# Mutating a minibinder against CWC27

The target was the cyclophilin-type PPIase domain of rat spliceosome-associated protein CWC27 homolog.

Target sequence: TNGKVLLKTTAGDIDIELWSKEAPKACRNFIQLCLEAYYDNTIFHRVVPGFIVQGGDPTGTGTGGESVYGAPFKDEFHSRLRFNRRGLVAMANAGPHDNGSQFFFTLGRADELNNKHTIFGKVTGDTVYNMLRLTEVDIDDEERPRNPHRIKSCEV

Starting binder sequence: MKLDKAGEKIIKEVESDDKLTDDQKKDLVKDLKKAVKKIKKAKNKEEFEELAIKYVMIIISYNLGGGKKIAKALNKIKKKAKKLLEKEVEKQ

Co-folded model of the target and the binder:
């Protein structure tokens, strides 16, 4: 019943299991944006070692991206979904109910994000090591990679 | 300067910022105050180091999708926090 998305990236493929029952709007958004090739050739524009890797902004600036719904959409928190491990997939935002297209992977426990970012899936299997390769880049003082990895294409 | 006082100094910097919205300031200050409370309870250098890193990560977490002006303000606060807290951890 859980959806799956394959991100084909310059650091290798990343398999994502989606939790559509817990976060239906976020999962629908992510799936549809993948199907529309919205994420194709987008970079992972922010890497914070030991914390998160963020992407999903077609402008590459960290300030862009739109949801499939054409407007920011509501948060979907679930009490059993906590930022307690690496490999979680979550929506980026700049405040409550401000979900667009940007998402991030956790690189470790990040309790400070609980009840602030919708968790909508996880990276599965050995592809977690490809996720970690996204971080093997030189990073500036704003956590921006100098030579970022990118999503080449998505398979749903 | 003790680590908890360094954290309180950064909180005042957030409160005085003119680029963040009032709601963003309120939420960030609330989170940073919780972090300072944990720092006040820390007993050794290893705990201080861990808590200082978590403090900076809280600031970073608010810059996961904001506009250019907000991102610039948060990055400035983050850089100051990182510099000040790392200095105080080294003194432990």
């Amino acid at each position: 019943t859980n959806g799956k998305v394959l991100l084909k990236t310059t650091a290798g493929d990343i398999d994502i299991e989606l939790w559509s029952k817990e976060a239906p709007k976020a999962c629908r958004n992510f799936i549809q944006l993948c199907l529309e090739a919205y994420y194709d050739n987008t970079i992972f524009h922010r890497v914070v070692p030991g914390f998160i890797v963020q992407g999903g902004d077609p402008t590459g600036t960290g300030t862009g991206g739109e949801s499939v719904y054409g407007a920011p959409f509501k948060d979907e928190f679930h009490s059993r979904l906590r930022f307690n491990r690496r490999g979680l997939v979550a929506m980026a935002n700049a405040g409550p109910h401000d979900n667009g297209s940007q998402f991030f992977f956790t690189l470790g426990r990040a309790d400070e994000l609980n009840n602030k970012h919708t968790i909508f899936g996880k990276v599965t299997g050995d592809t977690v090591y490809n996720m970690l390769r996204l971080t093997e880049v030189d990073i500036d003082d704003e956590e921006r990679p100098r030579n970022p990895h990118r999503i080449k294409s998505c398979e749903v | 300067m003790k680590l908890d006082k360094a954290g309180e100094k950064i909180i005042k910097e957030v409160e005085s910022d003119d680029k963040l919205t009032d709601d963003q300031k309120k939420d960030l200050v609330k989170d940073l105050k919780k972090a300072v409370k944990k720092i006040k309870k820390a007993k050794n250098k290893e705990e201080f180091e861990e808590l200082a890193i978590k403090y900076v990560m809280i600031i970073i977490s608010y810059n996961l999708g904001g506009g250019k002006k907000i991102a610039k303000a948060l990055n400035k606060i983050k850089k100051k926090a990182k510099k000040l807290l790392e200095k105080e951890v080294e003194k432990q």

All structures and binding effects described here were computed, not measured.

## 1. Candidate D23E

D23E was predicted to be harmless but no help. The binder's Asp23, in helix 2, had no consistent contact, and the longer glutamate only grazed the target's Pro96. Keeping the same charge at the rim of the interface probably changed little. The starting design remained the parent.

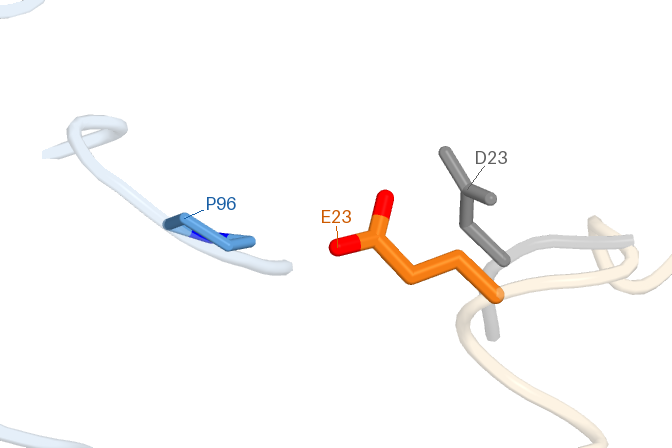
D23E is shown near target Pro96, with the old side chain gray, the new one orange and target residues blue. Only one of the repeated predictions is pictured each time, with dashes for its possible hydrogen bonds; the discussion ignores those that don't recur across predictions.

## 2. Candidate K79R

Predicted affinity stayed about level with K79R, which was not kept. In binder helix 4, Lys79 had rested against the target's Asp141 and formed a salt bridge with it. Arginine paired with neighboring Glu142 instead, apparently an even trade between acidic partners.

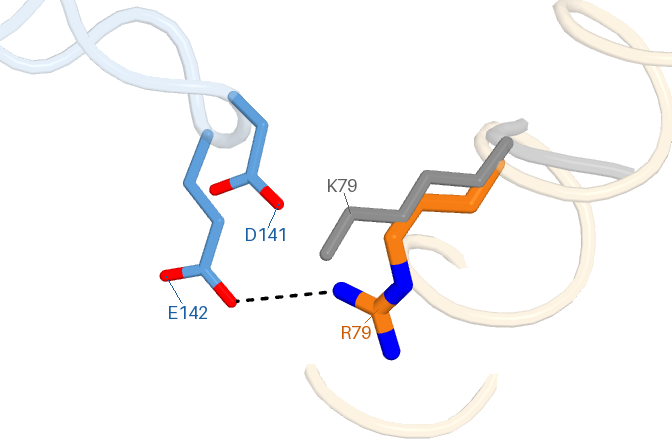
K79R is shown with target Asp141 and Glu142.

## 3. Candidate N63Q

N63Q made the design less likely to bind, by the model. Asn63, in the binder loop between helices 3 and 4, lay against the target's Arg46 and hydrogen-bonded to it through the backbone. Glutamine preserved this and added a side-chain hydrogen bond, while binder Lys82 gained a salt bridge to target Glu143. These gains did not explain the decline.

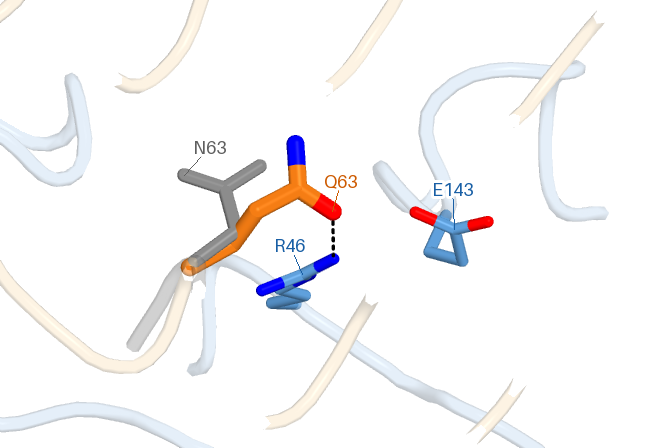
N63Q is shown with target Arg46 and Glu143.

## 4. Candidate G66T

Predicted affinity decreased with G66T. The binder's loop residue Gly66 had brushed target Gly62, Thr63 and Ala94, but the mutant could not be placed reliably. Threonine's branched side chain may have crowded this spot or disfavored a backbone shape that glycine allowed.

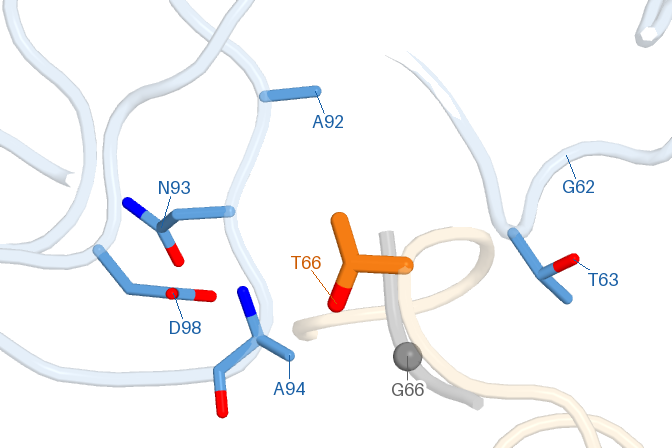
G66T is overlaid on the parent's pose near target Gly62, Thr63 and Ala94.

## 5. Candidate D31E/I60K/G66S/K68E

D31E/I60K/G66S/K68E was predicted to be very harmful. In the parent, Asp31 formed a salt bridge with target Lys116, Ile60 sat against target Val48 and Phe51, and Gly66 and Lys68 made only glancing contacts. The candidate's binding mode was uncertain. Putting lysine on a hydrophobic patch was a plausible cost, though no mutation could be singled out.

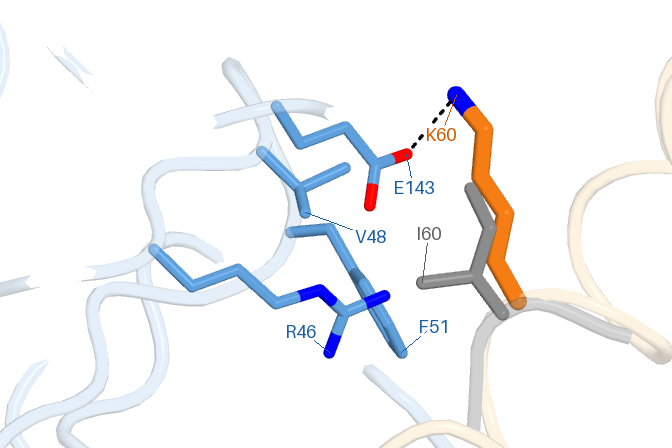
I60K is shown with target Arg46, Val48, Phe51 and Glu143.

## 6. Candidate K68L

K68L lowered predicted affinity. Lys68, early in binder helix 4, had only skimmed the target's Thr63, yet with leucine no dependable complex emerged. So faint an original contact offered little explanation.

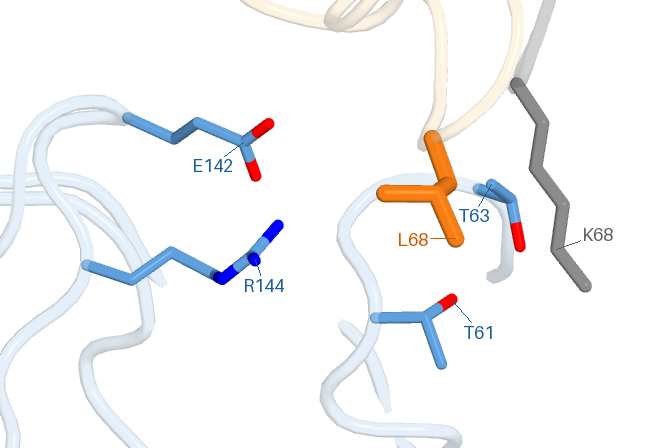
K68L is shown with target Thr61, Thr63, Glu142 and Arg144.

## 7. Candidate D31Q/M57Y/N63R/G65Q

By the model, D31Q/M57Y/N63R/G65Q was less likely to bind. The parent's Asp31, Met57 and Asn63 had met target Lys116, Phe51 and Arg46, respectively, and its Gly65 lay lightly against the target around Asn93. The new contacts could not be trusted. Removing the charge opposite Lys116, putting arginine near Arg46 or adding bulk could each have contributed.

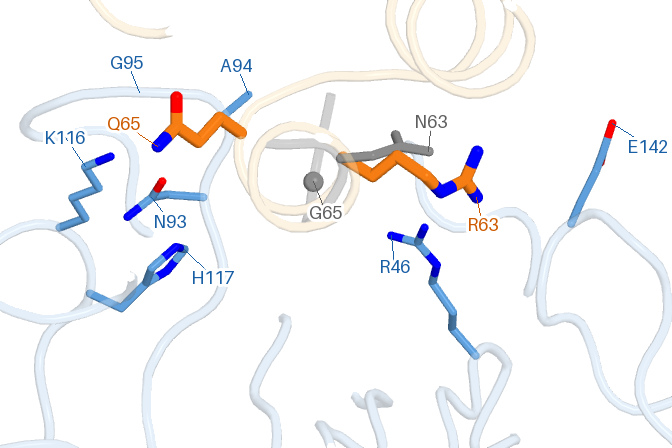
G65Q and N63R are overlaid on the parent's pose near target Arg46, Asn93 and Ala94.

## 8. Candidate A71H

Predicted affinity increased with A71H, and this candidate became the parent. Ala71 in binder helix 4 had no lasting contact, whereas histidine just reached the target's Thr63. Elsewhere, the backbone hydrogen bond with target Asn93 passed from binder Leu64 to Gly65. Binder Lys79 gained a salt bridge to target Glu142, and binder Asn63 stopped leaning on target Arg46. The benefit may have owed as much to this resettling as to the histidine's own contact.

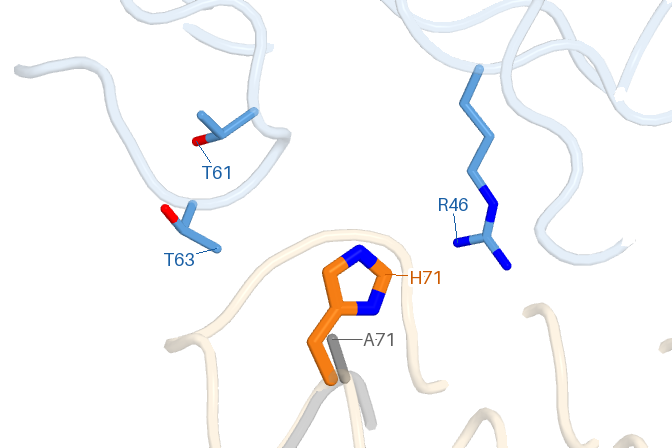
A71H is shown with target Arg46, Thr61 and Thr63.

## 9. Candidate N63Q

On the A71H parent, N63Q was again predicted to be harmful. Glutamine added packing and a hydrogen bond with target Arg46, and hydrogen bonds appeared elsewhere to target Asn93 and Glu142. However, binder Leu64 lost its hold on target Gln54, and binder Lys78 lost its bond to the backbone of target Asp141 while nearing the like-charged Arg46. Those costs may have mattered here, but they did not account for candidate 3.

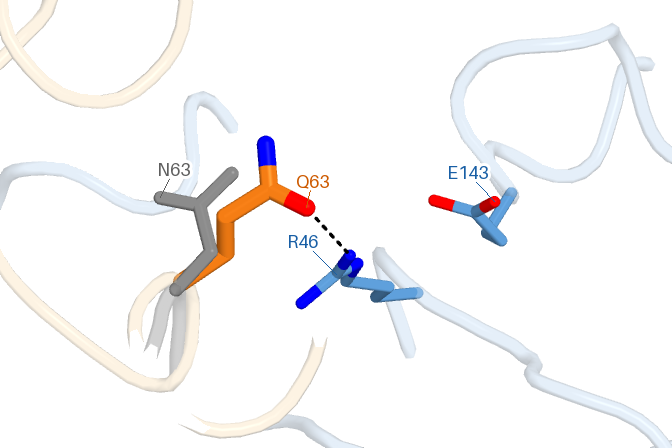
N63Q is shown beside target Arg46 and Glu143.

## 10. Candidate L64Y

L64Y sharply decreased predicted affinity. The binder's Leu64 had nestled among target Gln54, Phe104 and His117, with its backbone hydrogen-bonded to Gln54. Tyrosine left the binder without a convincing placement, suggesting that this pocket could not accommodate a long, rigid, hydroxyl-tipped side chain.

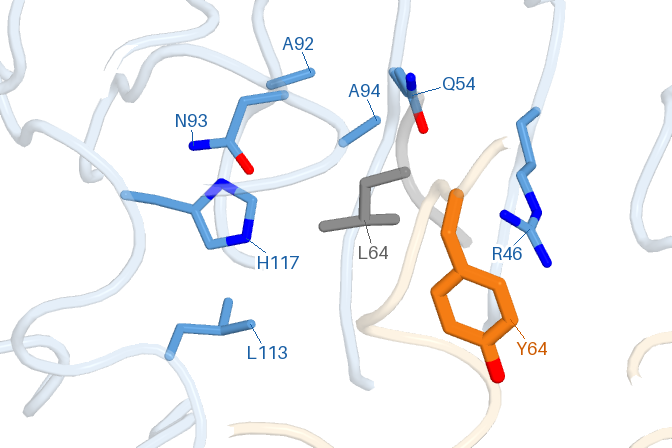
L64Y is overlaid on the parent's pose near target Gln54, Ala92 and His117.

## 11. Candidate S61H

With S61H, the design was far less likely to bind, by the model. Ser61 in binder helix 3 had lightly touched target Phe51, Leu113 and His117. The mutant's position was uncertain, but the gap that admitted serine was perhaps too narrow for a ring.

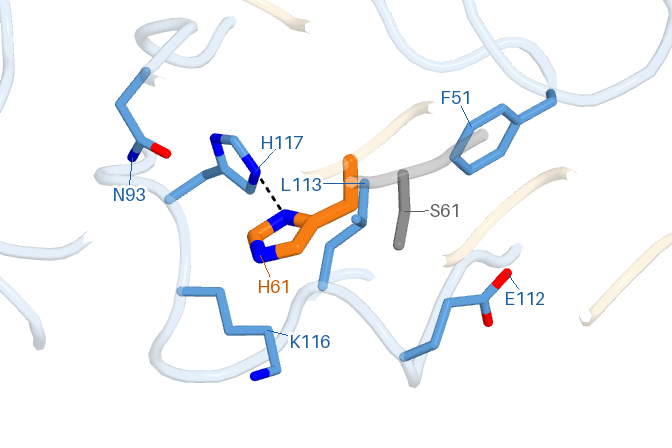
S61H is shown with target Phe51, Leu113, Lys116 and His117.

## 12. Candidate I58F

I58F was predicted to be strongly harmful. In this parent, Ile58 of helix 3 made only marginal contact with target Glu112, and phenylalanine gave no reliable complex. That contact hardly explained so large a loss, although the bigger ring might have disturbed how the helix sat.

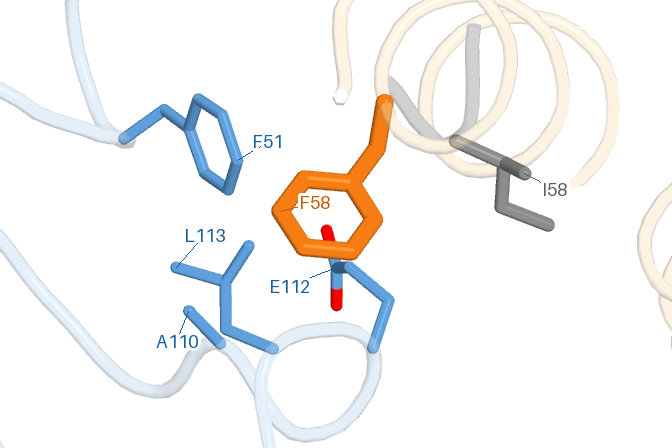
I58F is overlaid on the parent's pose near target Phe51, Glu112 and Leu113.

## 13. Candidate G65L

Predicted affinity fell steeply with G65L. The binder's Gly65 had shared a backbone hydrogen bond with target Asn93, whereas the mutant's placement was unresolved. Such a bond draws two main chains close together, probably leaving little room for leucine.

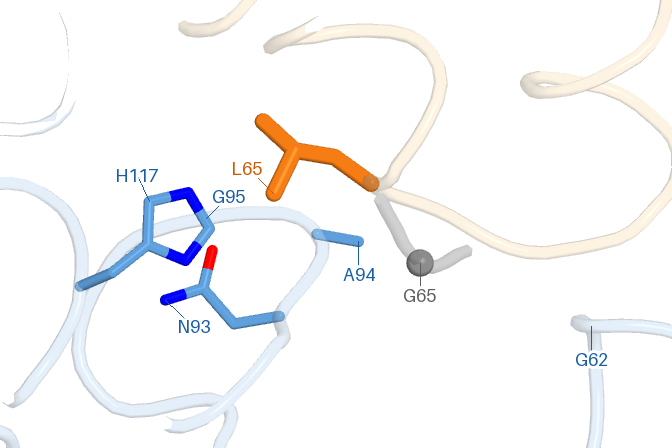
G65L is overlaid on the parent's pose near target Asn93, Ala94 and Gly95.

## 14. Candidate S61R

S61R greatly reduced predicted affinity. The binder's serine had fitted beside target Phe51, Leu113 and His117, but arginine yielded no trustworthy arrangement. Since a flexible side chain fared as poorly as the histidine ring, size seemed the shared problem.

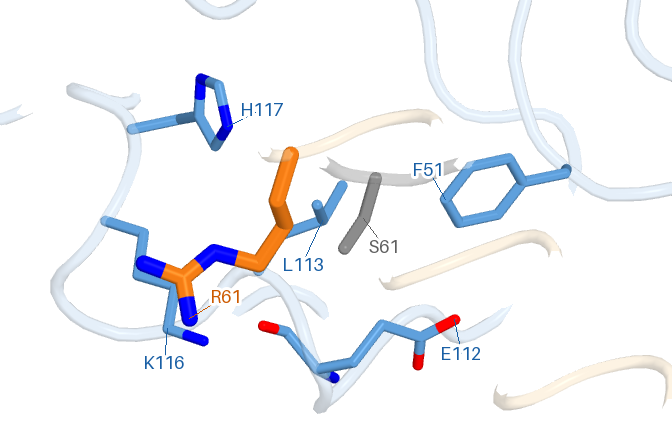
S61R is overlaid on the parent's pose near target Phe51, Leu113 and His117.

## 15. Candidate M57R

M57R made the design far more likely to bind, by the model, and joined A71H in the parent. Met57 in binder helix 3 had lain against target Val48 and Phe51. Arginine kept the Phe51 contact and exchanged Val48 for Glu112, while binder Lys79 settled against target Glu142. Arginine plausibly suited this mixed surface by offering a hydrocarbon stem to the ring and a positive tip near the acid, although no salt bridge was seen at this position.

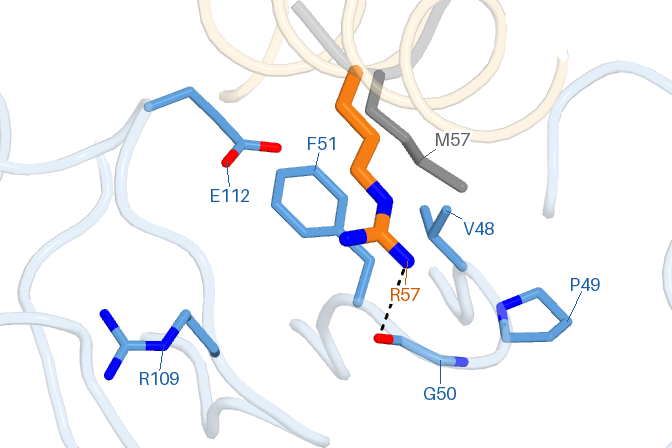
M57R is shown with target Val48, Gly50, Phe51 and Glu112.

## 16. Candidate D31S/L64D/N75G/K79M

Predicted affinity decreased with D31S/L64D/N75G/K79M. The binder's Ser31 touched and hydrogen-bonded to target Lys116 in place of a salt bridge. Its Asp64 paired with target Arg46 but gave up Phe104 and His117, and its Gly75 and Met79 largely let go of target Asp141 and Glu142.

The binder also shifted, gaining contacts from helix 2 to target Ala94, Pro96 and Lys116 while losing hydrogen bonds to Asn93 and Asp141. The new contacts apparently did not repay the lost packing and charge pairs, but the mutations' effects could not be separated.

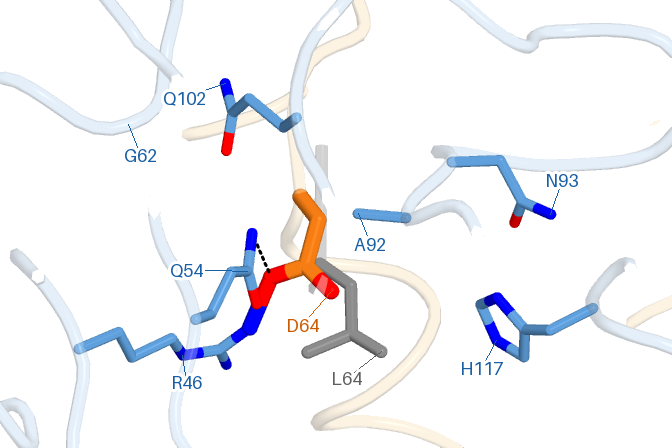
L64D is shown with target Arg46, Gln54 and His117.

## 17. Candidate R57S

R57S was predicted to be highly harmful. Like the parent's arginine, serine touched target Phe51, but it hydrogen-bonded to Glu112 instead of lying against it. Binder Lys54 also formed a salt bridge with Glu112. These polar contacts did not compensate, suggesting that arginine's reach or charge mattered at position 57 itself.

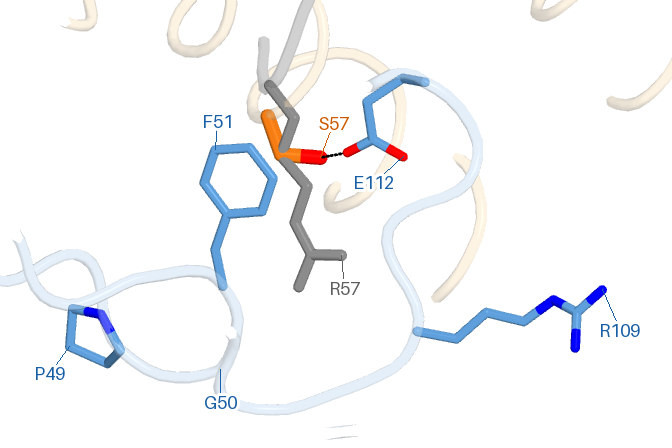
R57S is shown with target Gly50, Phe51 and Glu112.

## 18. Candidate D23E/Q24V/K68P/K78R

D23E/Q24V/K68P/K78R increased predicted affinity and was kept. The binder's Glu23 stayed clear of the target, and its Val24 grazed target Ala94 as glutamine had. Its Pro68 sat more firmly on target Thr63 than lysine did. Its Arg78 retained the bonds to the target's Asp141 backbone and Glu143, and added packing against Glu143 despite approaching the positive Arg46.

Elsewhere, binder Ser61 gained hydrogen bonds to target Lys116 and His117, and binder Tyr62 swapped its Lys116 hydrogen bond for packing. Binder Gly65 lost its bond to target Asn93, and binder Asn75 eased off target Glu142. Proline often suits the start of a helix, which might explain the contrast with K68L, but no single mutation could be credited.

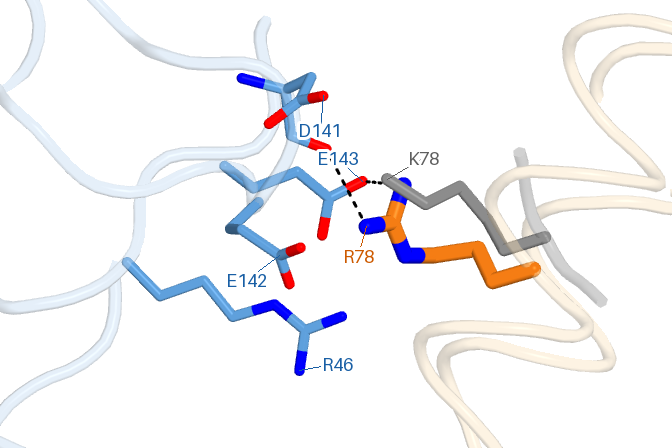
K78R is shown with target Arg46, Asp141, Glu142 and Glu143.

## The final design and what the predictions favored

Candidate 18 was the best overall, carrying D23E/Q24V/M57R/K68P/A71H/K78R. Its predicted affinity was far above the starting design's, and its interface was modelled with confidence.

Final binder sequence: MKLDKAGEKIIKEVESDDKLTDEVKKDLVKDLKKAVKKIKKAKNKEEFEELAIKYVRIIISYNLGGGPKIHKALNKIRKKAKKLLEKEVEKQ

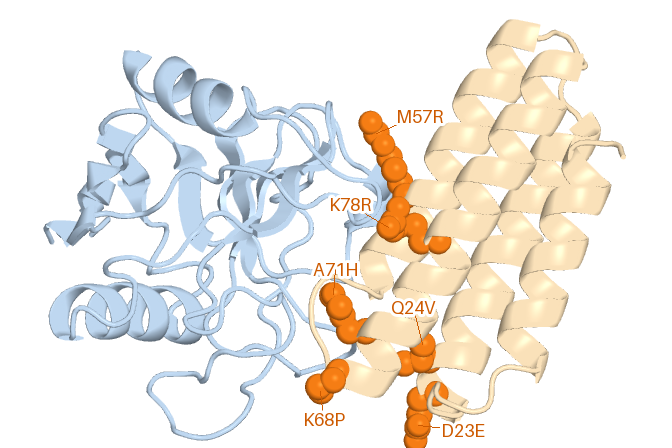
The final complex is shown with the target pale blue, the binder pale orange and the mutated side chains as orange spheres.

At the center of the interface, the predictions favored a binder loop with leucine at 64, set among target Gln54, Ala92, Phe104 and His117. Beside it they preferred asparagine at 63, facing target Arg46, and glycines at 65 and 66.

In binder helix 3, they favored a long, positive Arg57 across target Phe51 and Glu112, and a small Ser61 beside target Lys116 and His117. The best design also retained hydrophobic Ile60 against target Val48 and Phe51, and both aromatic Tyr62 and acidic Asp31 against target Lys116. Its helix 4 presented Pro68 and His71 to target Thr63, and polar Asn75 with basic Arg78 and Lys79 to the target's acidic stretch from Asp141 to Glu143. Among the retained mutations, only M57R and A71H showed a predicted benefit on their own.

The predictions argued against larger side chains at binder positions 58, 61 and 63 through 66, against serine at 57 and against leucine at 68. Less directly, the combined mutations cautioned against placing charges at the hydrophobic positions 60 and 64.